Side chains at the interface of a minibinder for HypA

The starting design is a minibinder of 83 residues that rests its second and third helices against a largely helical surface of the bacterial hydrogenase maturation factor HypA.

Starting design: SFSPRQRRRIASLARKLAKIYRKNGIRVSRGAITEMAQWVVEMGFDDKDDAADFTILLLELMLDRGLSKKMKKKLKKEIVPIL

Target sequence: MHELGIIVHISRTLDAVAEENRLTEIGSVTLEVGEVSGVVPEYMTDCWKYYRKKSELLKDSDLKIEILPAVTLCEACQKTYPTVRYGRQCPSCGSWDTCLVTGNECSIKEIEAC

Modelled complex:
Amino acid sequence: MHELGIIVHISRTLDAVAEENRLTEIGSVTLEVGEVSGVVPEYMTDCWKYYRKKSELLKDSDLKIEILPAVTLCEACQKTYPTVRYGRQCPSCGSWDTCLVTGNECSIKEIEAC
Amino acid sequence: SFSPRQRRRIASLARKLAKIYRKNGIRVSRGAITEMAQWVVEMGFDDKDDAADFTILLLELMLDRGLSKKMKKKLKKEIVPIL
């Protein structure tokens, strides 16, 4: 369960943040999710709806998801390009020597809390 | 970690879920069913309807597809009593 495992990890991170900052309630959590991360946003928000019920910190929170575009770097010409549109072959120079720079992440961008 | 009582509950729930899924033509691995049972027990729902809805959500995630409204209603009626 990829999405649920991520939510458990996020919850533990937020518990630590809340303890450190003396927060008692979180009203919203915004995640940055890479478009090639394999995370399905709708599954994530559905899982959050049920998971939050067992957390006093999160019980009234909303989950917000911002999708990050995937970007690839061509090692041959050092240009970046949109991963989904062009794939593994650089559209500028034709090289196959390319690597993903962003688009595989799932991280907390911000929270609204008191 | 799970207590001995929780481990027995997980095994019982997994067996019962497996029977329900087989009856309804749903193919999902024994490992996935055990994982579902572990999550349901770990969450510790007070409301059996919530626990059943969560179980069905886990099934949809593991199948990587949605189930029809008719199938979800049928499954919920069979799952609630075993929770």

From the binder's second helix, Glu35 and Trp39 meet the target's N-terminal stretch, while Met43 lies against target Tyr51 and Lys54. The third helix covers target Met1 and the helical face running from target Tyr43 to Lys53. All structures and shifts in binding described here are computed, and none has been checked by experiment.

Each variant alters the parent sequence, meaning the best binder so far. Residues belong to the binder unless marked as the target's.

Phe54, in the third helix, rests against target Tyr50. Is Phe54Gln an upgrade?

Result: No, a predicted downgrade. The variant cannot be placed reliably on the target, so its contacts are unknown, but a polar amide is plausibly a poor substitute for a ring beside a tyrosine.

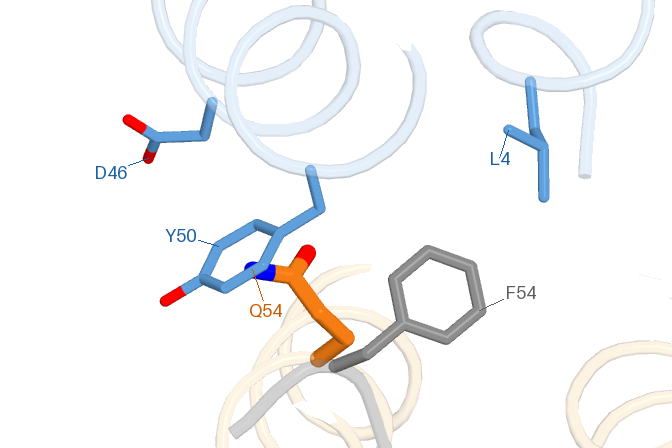
Phe54Gln is overlaid on the parent's pose near target Leu4, Asp46 and Tyr50, with the old side chain gray, the new one orange and target residues blue. Only one of the repeated predictions is pictured each time, with dashes for its possible hydrogen bonds; only those that persist from model to model count as bonds in the text.

Leu57, a turn further along, lies against target Asp46, Cys47 and Tyr50. Is Leu57Ser likely to make the binder stickier?

Result: No, binding is likely unchanged, and leucine stays. The serine hydrogen-bonds to target Asp46 and the binder shifts. Trp39 leaves target Val8, while Met43 reaches target Leu4 and trades its packing against target Lys54 for a backbone hydrogen bond. Gains and losses may cancel.

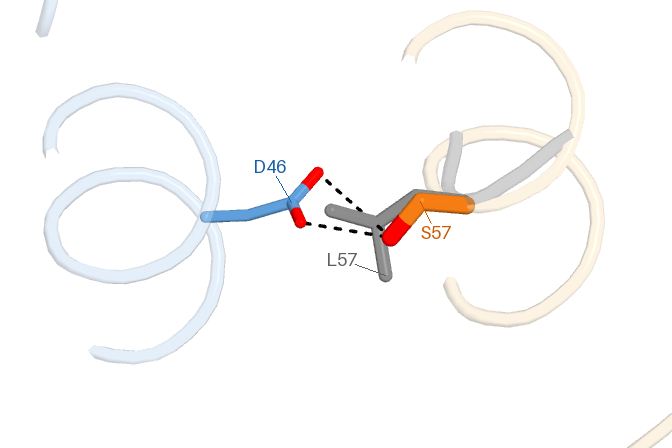
Leu57Ser is shown beside target Asp46, with the old binder overlaid on the new pose.

Trp39 covers target Leu4 and Val8, while Arg65, in a loop, only grazes target Tyr43. Would Trp39Met/Arg65His make binding worse or better?

Result: Worse, by prediction, and no dependable bound arrangement emerges. Losing the broad tryptophan ring is a reasonable suspect, but this variant cannot separate the two changes.

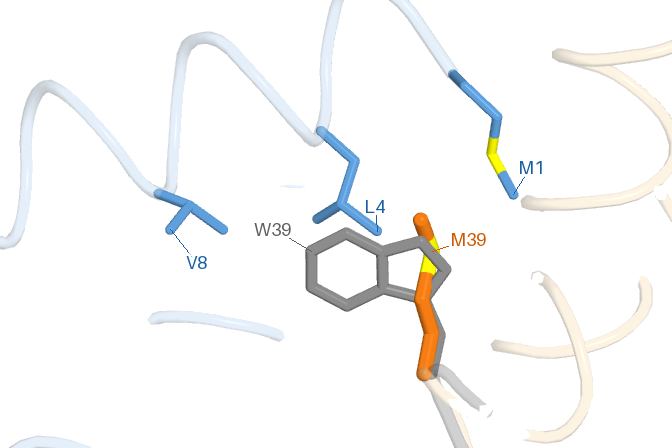
Trp39Met is shown with target Met1, Leu4 and Val8.

Met62, in the third helix, presses against target Met1. Should the Met62Ala variant bind worse than the parent sequence?

Result: No, it is expected to bind better, and it becomes the parent sequence. Alanine only brushes target Met1, which gains packing from Glu35 and loses it from Leu61. The old methionine may have suited this corner poorly, though the contacts do not clearly explain the gain.

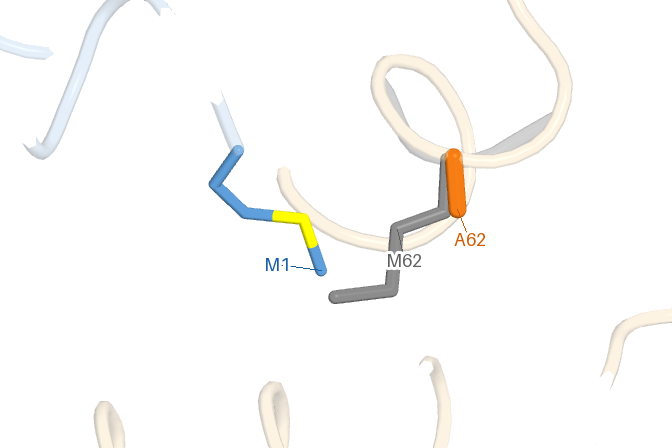
Met62Ala is shown beside target Met1.

Glu42, in the second helix, just reaches target Lys54, and Asp50, in the third, forms a salt bridge with target Lys53. Would Glu42Phe/Asp50Glu make the binder better?

Result: Probably, yes. Predicted binding improves, and both changes are carried forward. Phe42 lies along target Lys54 and makes a backbone hydrogen bond to it. Glu50 keeps the salt bridge and leans on target Tyr50, which Asp53 no longer does. A ring against lysine's hydrocarbon stem could help, as could the longer acid, so neither gets sole credit.

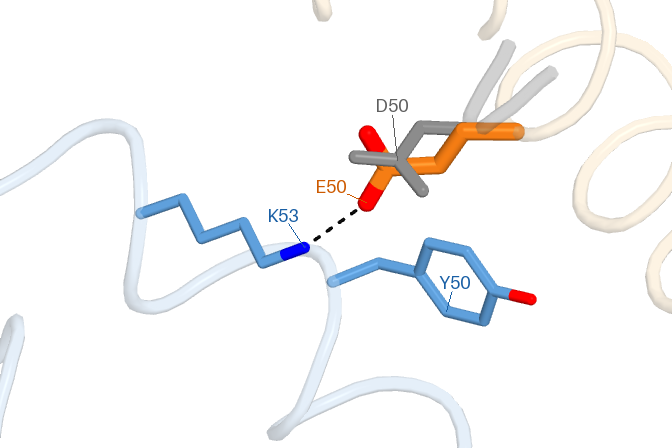
Asp50Glu is shown with target Tyr50 and Lys53.

Leu61, in the third helix, now sits against target Tyr43. Is Leu61Met an upgrade?

Result: Yes, a predicted upgrade, and it joins the parent sequence. Methionine keeps target Tyr43 and extends to target Met1, Glu3 and Cys47, while Phe42 picks up target Val8. The longer, unbranched chain seems able to thread between the target's two helices where leucine falls short.

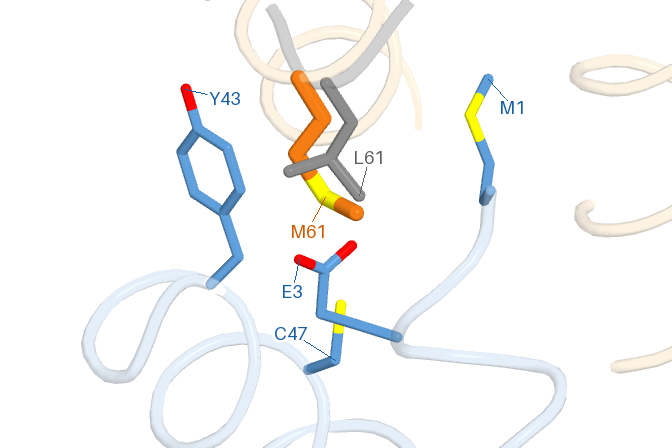
Leu61Met is shown among target Met1, Glu3, Tyr43 and Cys47.

Glu50 leans on target Tyr50 and pairs its charge with target Lys53. Is Glu50Gln likely to make the binder stickier?

Result: No, predicted binding is about the same, so glutamate stays. Glutamine hydrogen-bonds to target Lys53, and Asp53 returns to target Tyr50. The charge appears dispensable, as it often is where water competes for a salt bridge.

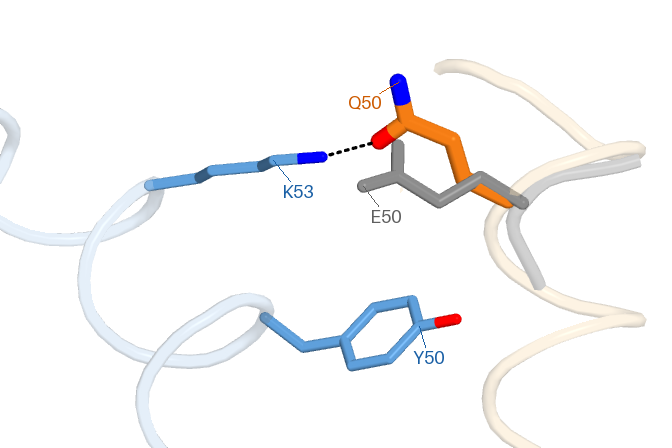
Glu50Gln is shown with target Tyr50 and Lys53.

In the current parent, Phe54 contacts both target Leu4 and Tyr50. Hypothetically, would Phe54Gly make binding worse or better?

Result: Far worse, as computed. Glycine hardly reaches target Tyr50. The losses also spread to the second helix, where Met36 and Trp39 part from target Met1, and Trp39 from target Gly5. The ring probably fills space and supports its neighbors, and glycine may also loosen the helix.

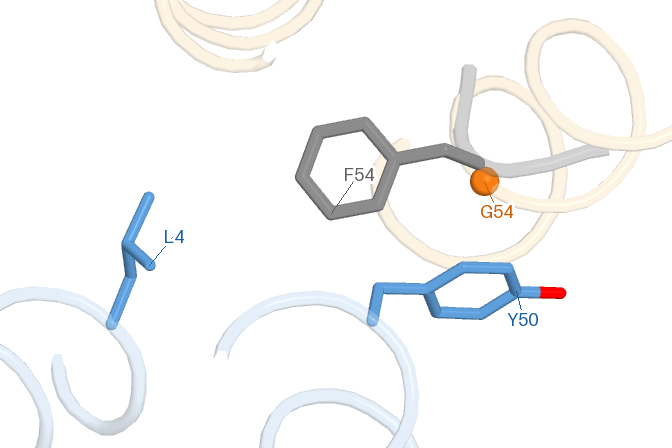
Phe54Gly is shown with target Leu4 and Tyr50.

Glu60, in the third helix, makes only glancing contact with target Tyr43. Should the Glu60Thr variant bind worse than the parent sequence?

Result: No, it is expected to bind about as well, and the parent stands. Threonine likewise skims target Tyr43, while Asp64 loses its hydrogen bond to that residue. Neither the glutamate nor that bond seems to contribute much.

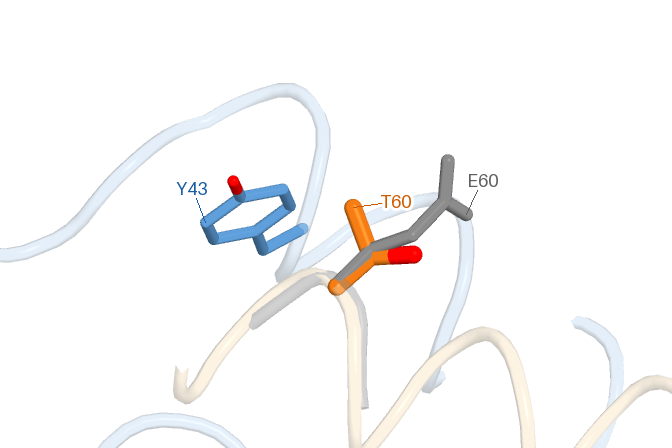
Glu60Thr is shown beside target Tyr43.

Glu50 offers its carbon chain to target Tyr50 and its acid group to target Lys53. Would Glu50Ile make the binder better?

Result: Probably not; the prediction looks unchanged, and glutamate is retained. Isoleucine nestles against both target residues. Phe45 gains contact with target Lys53 and Asp53 with target Tyr50, but Met43 leaves that tyrosine and Phe42 loses its backbone hydrogen bond to target Lys54. Nonpolar packing can apparently stand in for the salt bridge.

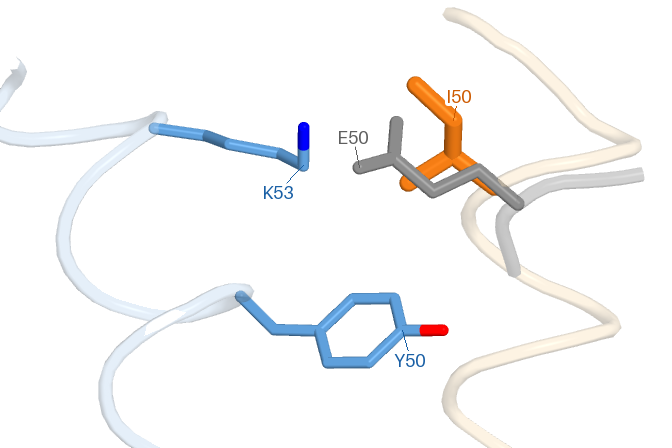
Glu50Ile is shown with target Tyr50 and Lys53.

Lys70, in the fourth helix, has no lasting contact with the target. Is Lys70Glu an upgrade?

Result: No, more of a predicted sidegrade, and it is not kept. Glutamate finds no steady partner on the target either, so the charge reversal is probably too remote to matter.

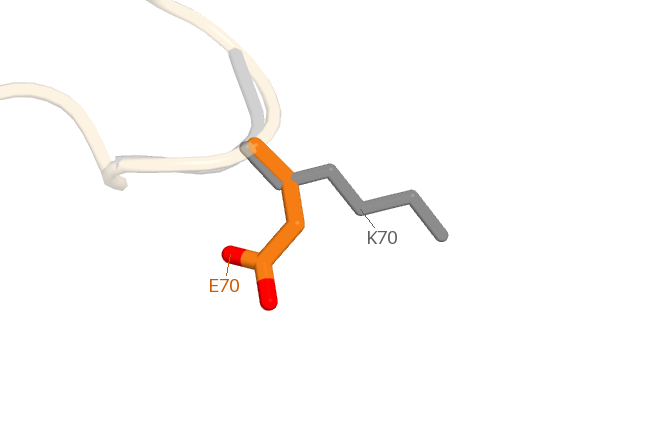
Lys70Glu is shown with no target residue near enough to draw.

Ala62 lightly brushes target Met1. Is Ala62Leu likely to make the binder stickier?

Result: No, modelled binding is essentially unchanged, and alanine remains. Leucine makes no persistent target contact. Because this larger residue is tolerated, the earlier gain seems to come from removing methionine in particular, rather than from small size alone.

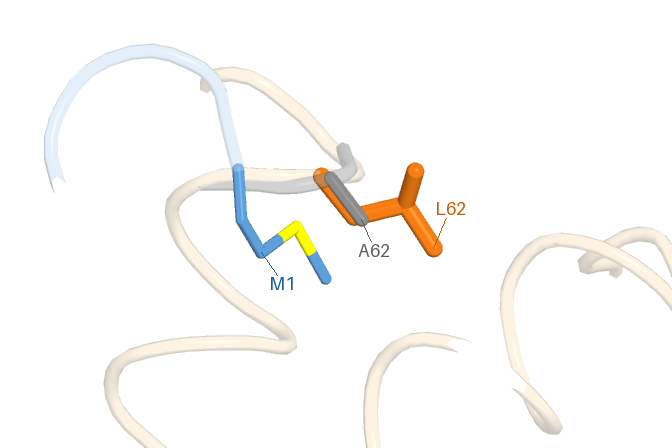
Ala62Leu is shown beside target Met1.

Trp39 now spreads across target Met1, Leu4, Gly5 and Val8. Would Trp39Val make binding worse or better?

Result: Much worse, by prediction. Valine holds only target Leu4, while Met36 loses target Met1 and Phe54 loses target Leu4. A glycine leaves a shallow hollow on a helix, and the flat tryptophan ring probably covers the one at target Gly5 as a short, branched side chain cannot.

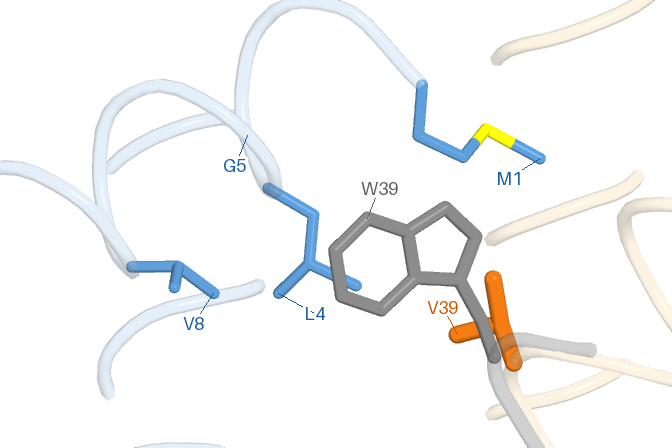
Trp39Val is shown with target Met1, Leu4, Gly5 and Val8.

Phe45, in the loop after the second helix, touches target Tyr50, and Phe54 touches target Leu4 and Tyr50. Should the Phe45Val/Phe54Ala variant bind worse than the parent sequence?

Result: Yes, it is expected to bind far worse. Ala54 keeps target Tyr50 but not Leu4, and Val45 scarcely meets the tyrosine. Glu50 also slips off it and Met43 leaves target Lys54, although Phe42 gains target Tyr51. The outcome fits the other replacements of Phe54, but the share due to Phe45Val is unknown.

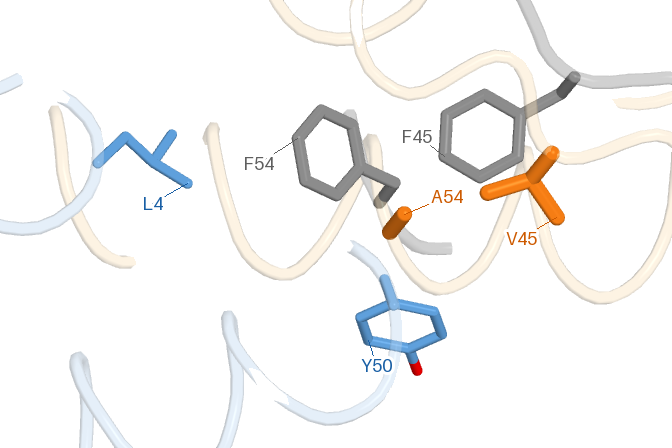
Phe45Val/Phe54Ala is shown with target Leu4 and Tyr50.

Arg65, in the loop after the third helix, grazes target Tyr43. Would Arg65Pro make the binder better?

Result: Probably not; the prediction looks far worse, with no trustworthy placement on the target. So faint a contact does not explain the drop. Proline restricts the backbone and lacks an amide hydrogen, so it may distort the loop.

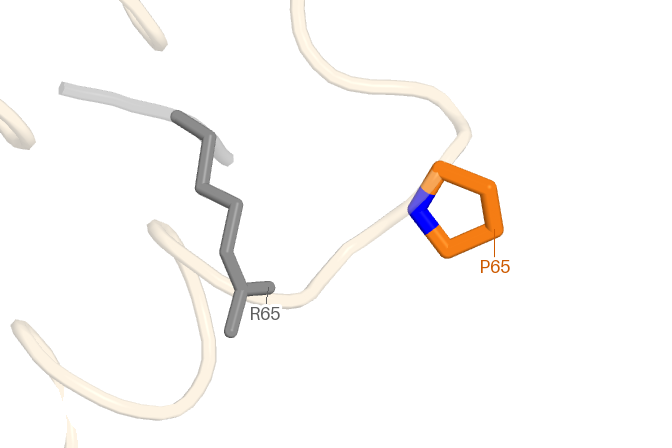
Arg65Pro is overlaid on the parent's pose, with no target residue near enough to draw.

Asp64, in the same loop, hydrogen-bonds to target Tyr43. Is Asp64Gly an upgrade?

Result: No, a computed sidegrade, so aspartate stays. Glycine gives up the bond and keeps only a faint touch on target Tyr43. As with Glu60Thr, this hydrogen bond appears to be worth little.

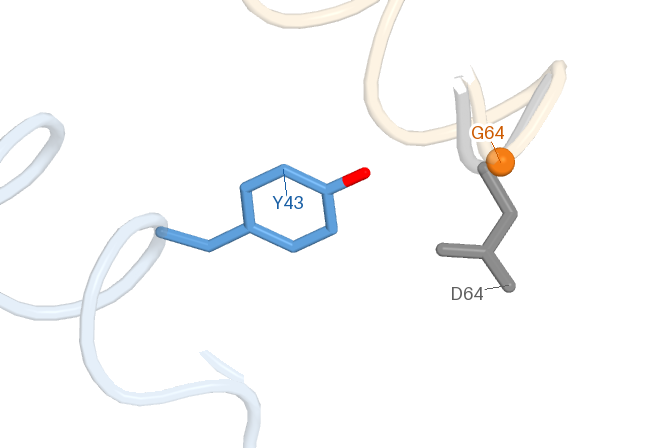
Asp64Gly is shown beside target Tyr43.

Met43, in the second helix, lies against target Tyr50, Tyr51 and Lys54. Is Met43Trp likely to make the binder stickier?

Result: No, it is predicted to be far less sticky. Tryptophan keeps target Tyr51 but otherwise meets target Leu4 and Val8. Meanwhile Trp39 loses target Met1, Phe42 its packing on target Lys54, and Met61 target Glu3. The rigid bulk probably crowds a space that methionine already fills.

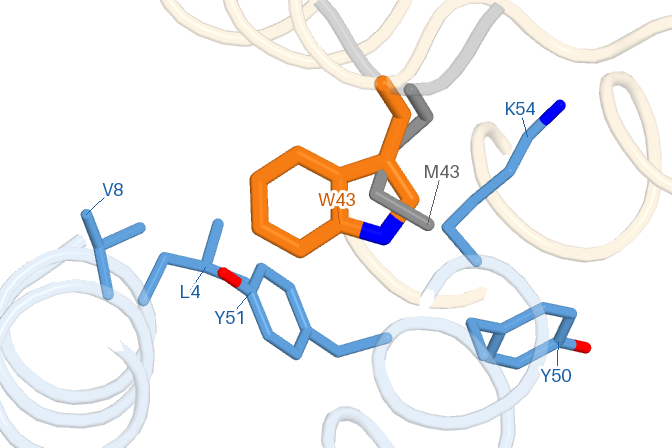
Met43Trp is shown with target Leu4, Val8, Tyr50, Tyr51 and Lys54.

The best design overall carries Glu42Phe/Asp50Glu/Leu61Met/Met62Ala. It is predicted to bind far better than the starting design, and its interface is modelled with confidence.

Final sequence: SFSPRQRRRIASLARKLAKIYRKNGIRVSRGAITEMAQWVVFMGFDDKDEAADFTILLLEMALDRGLSKKMKKKLKKEIVPIL

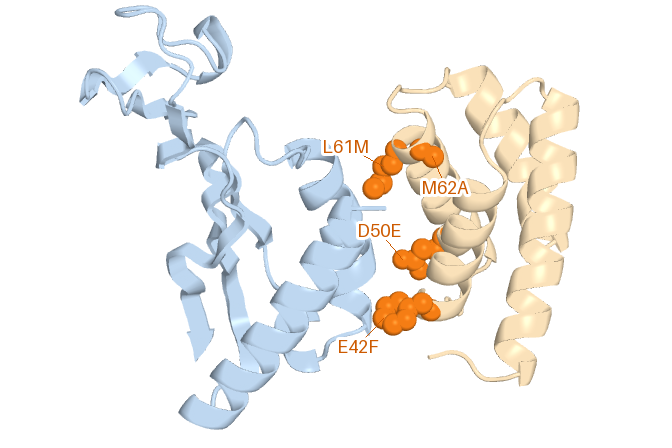
The whole final complex is shown with the target pale blue, the binder pale orange and the side chains that differ from the start as orange spheres.

Against HypA, the predictions favor a closely fitted nonpolar surface covering target Met1 to Val8 and the helical face around target Tyr50. Its clearest anchors are the large aromatics Trp39 and Phe54. Beside them, flexible methionine is preferred over tryptophan at position 43 and over leucine at 61, whereas position 62 does better with alanine than methionine and accepts leucine equally. Phe42 and Glu50 are favored as a pair.

The polar contacts tested count for less. Position 50 accepts glutamine or isoleucine, and the hydrogen bond from Asp64 is dispensable. Serine at 57, threonine at 60 and glutamate at 70 are also tolerated. The predictions argue against shrinking either aromatic anchor, forcing a bulky ring into position 43, or placing proline in the loop at 65.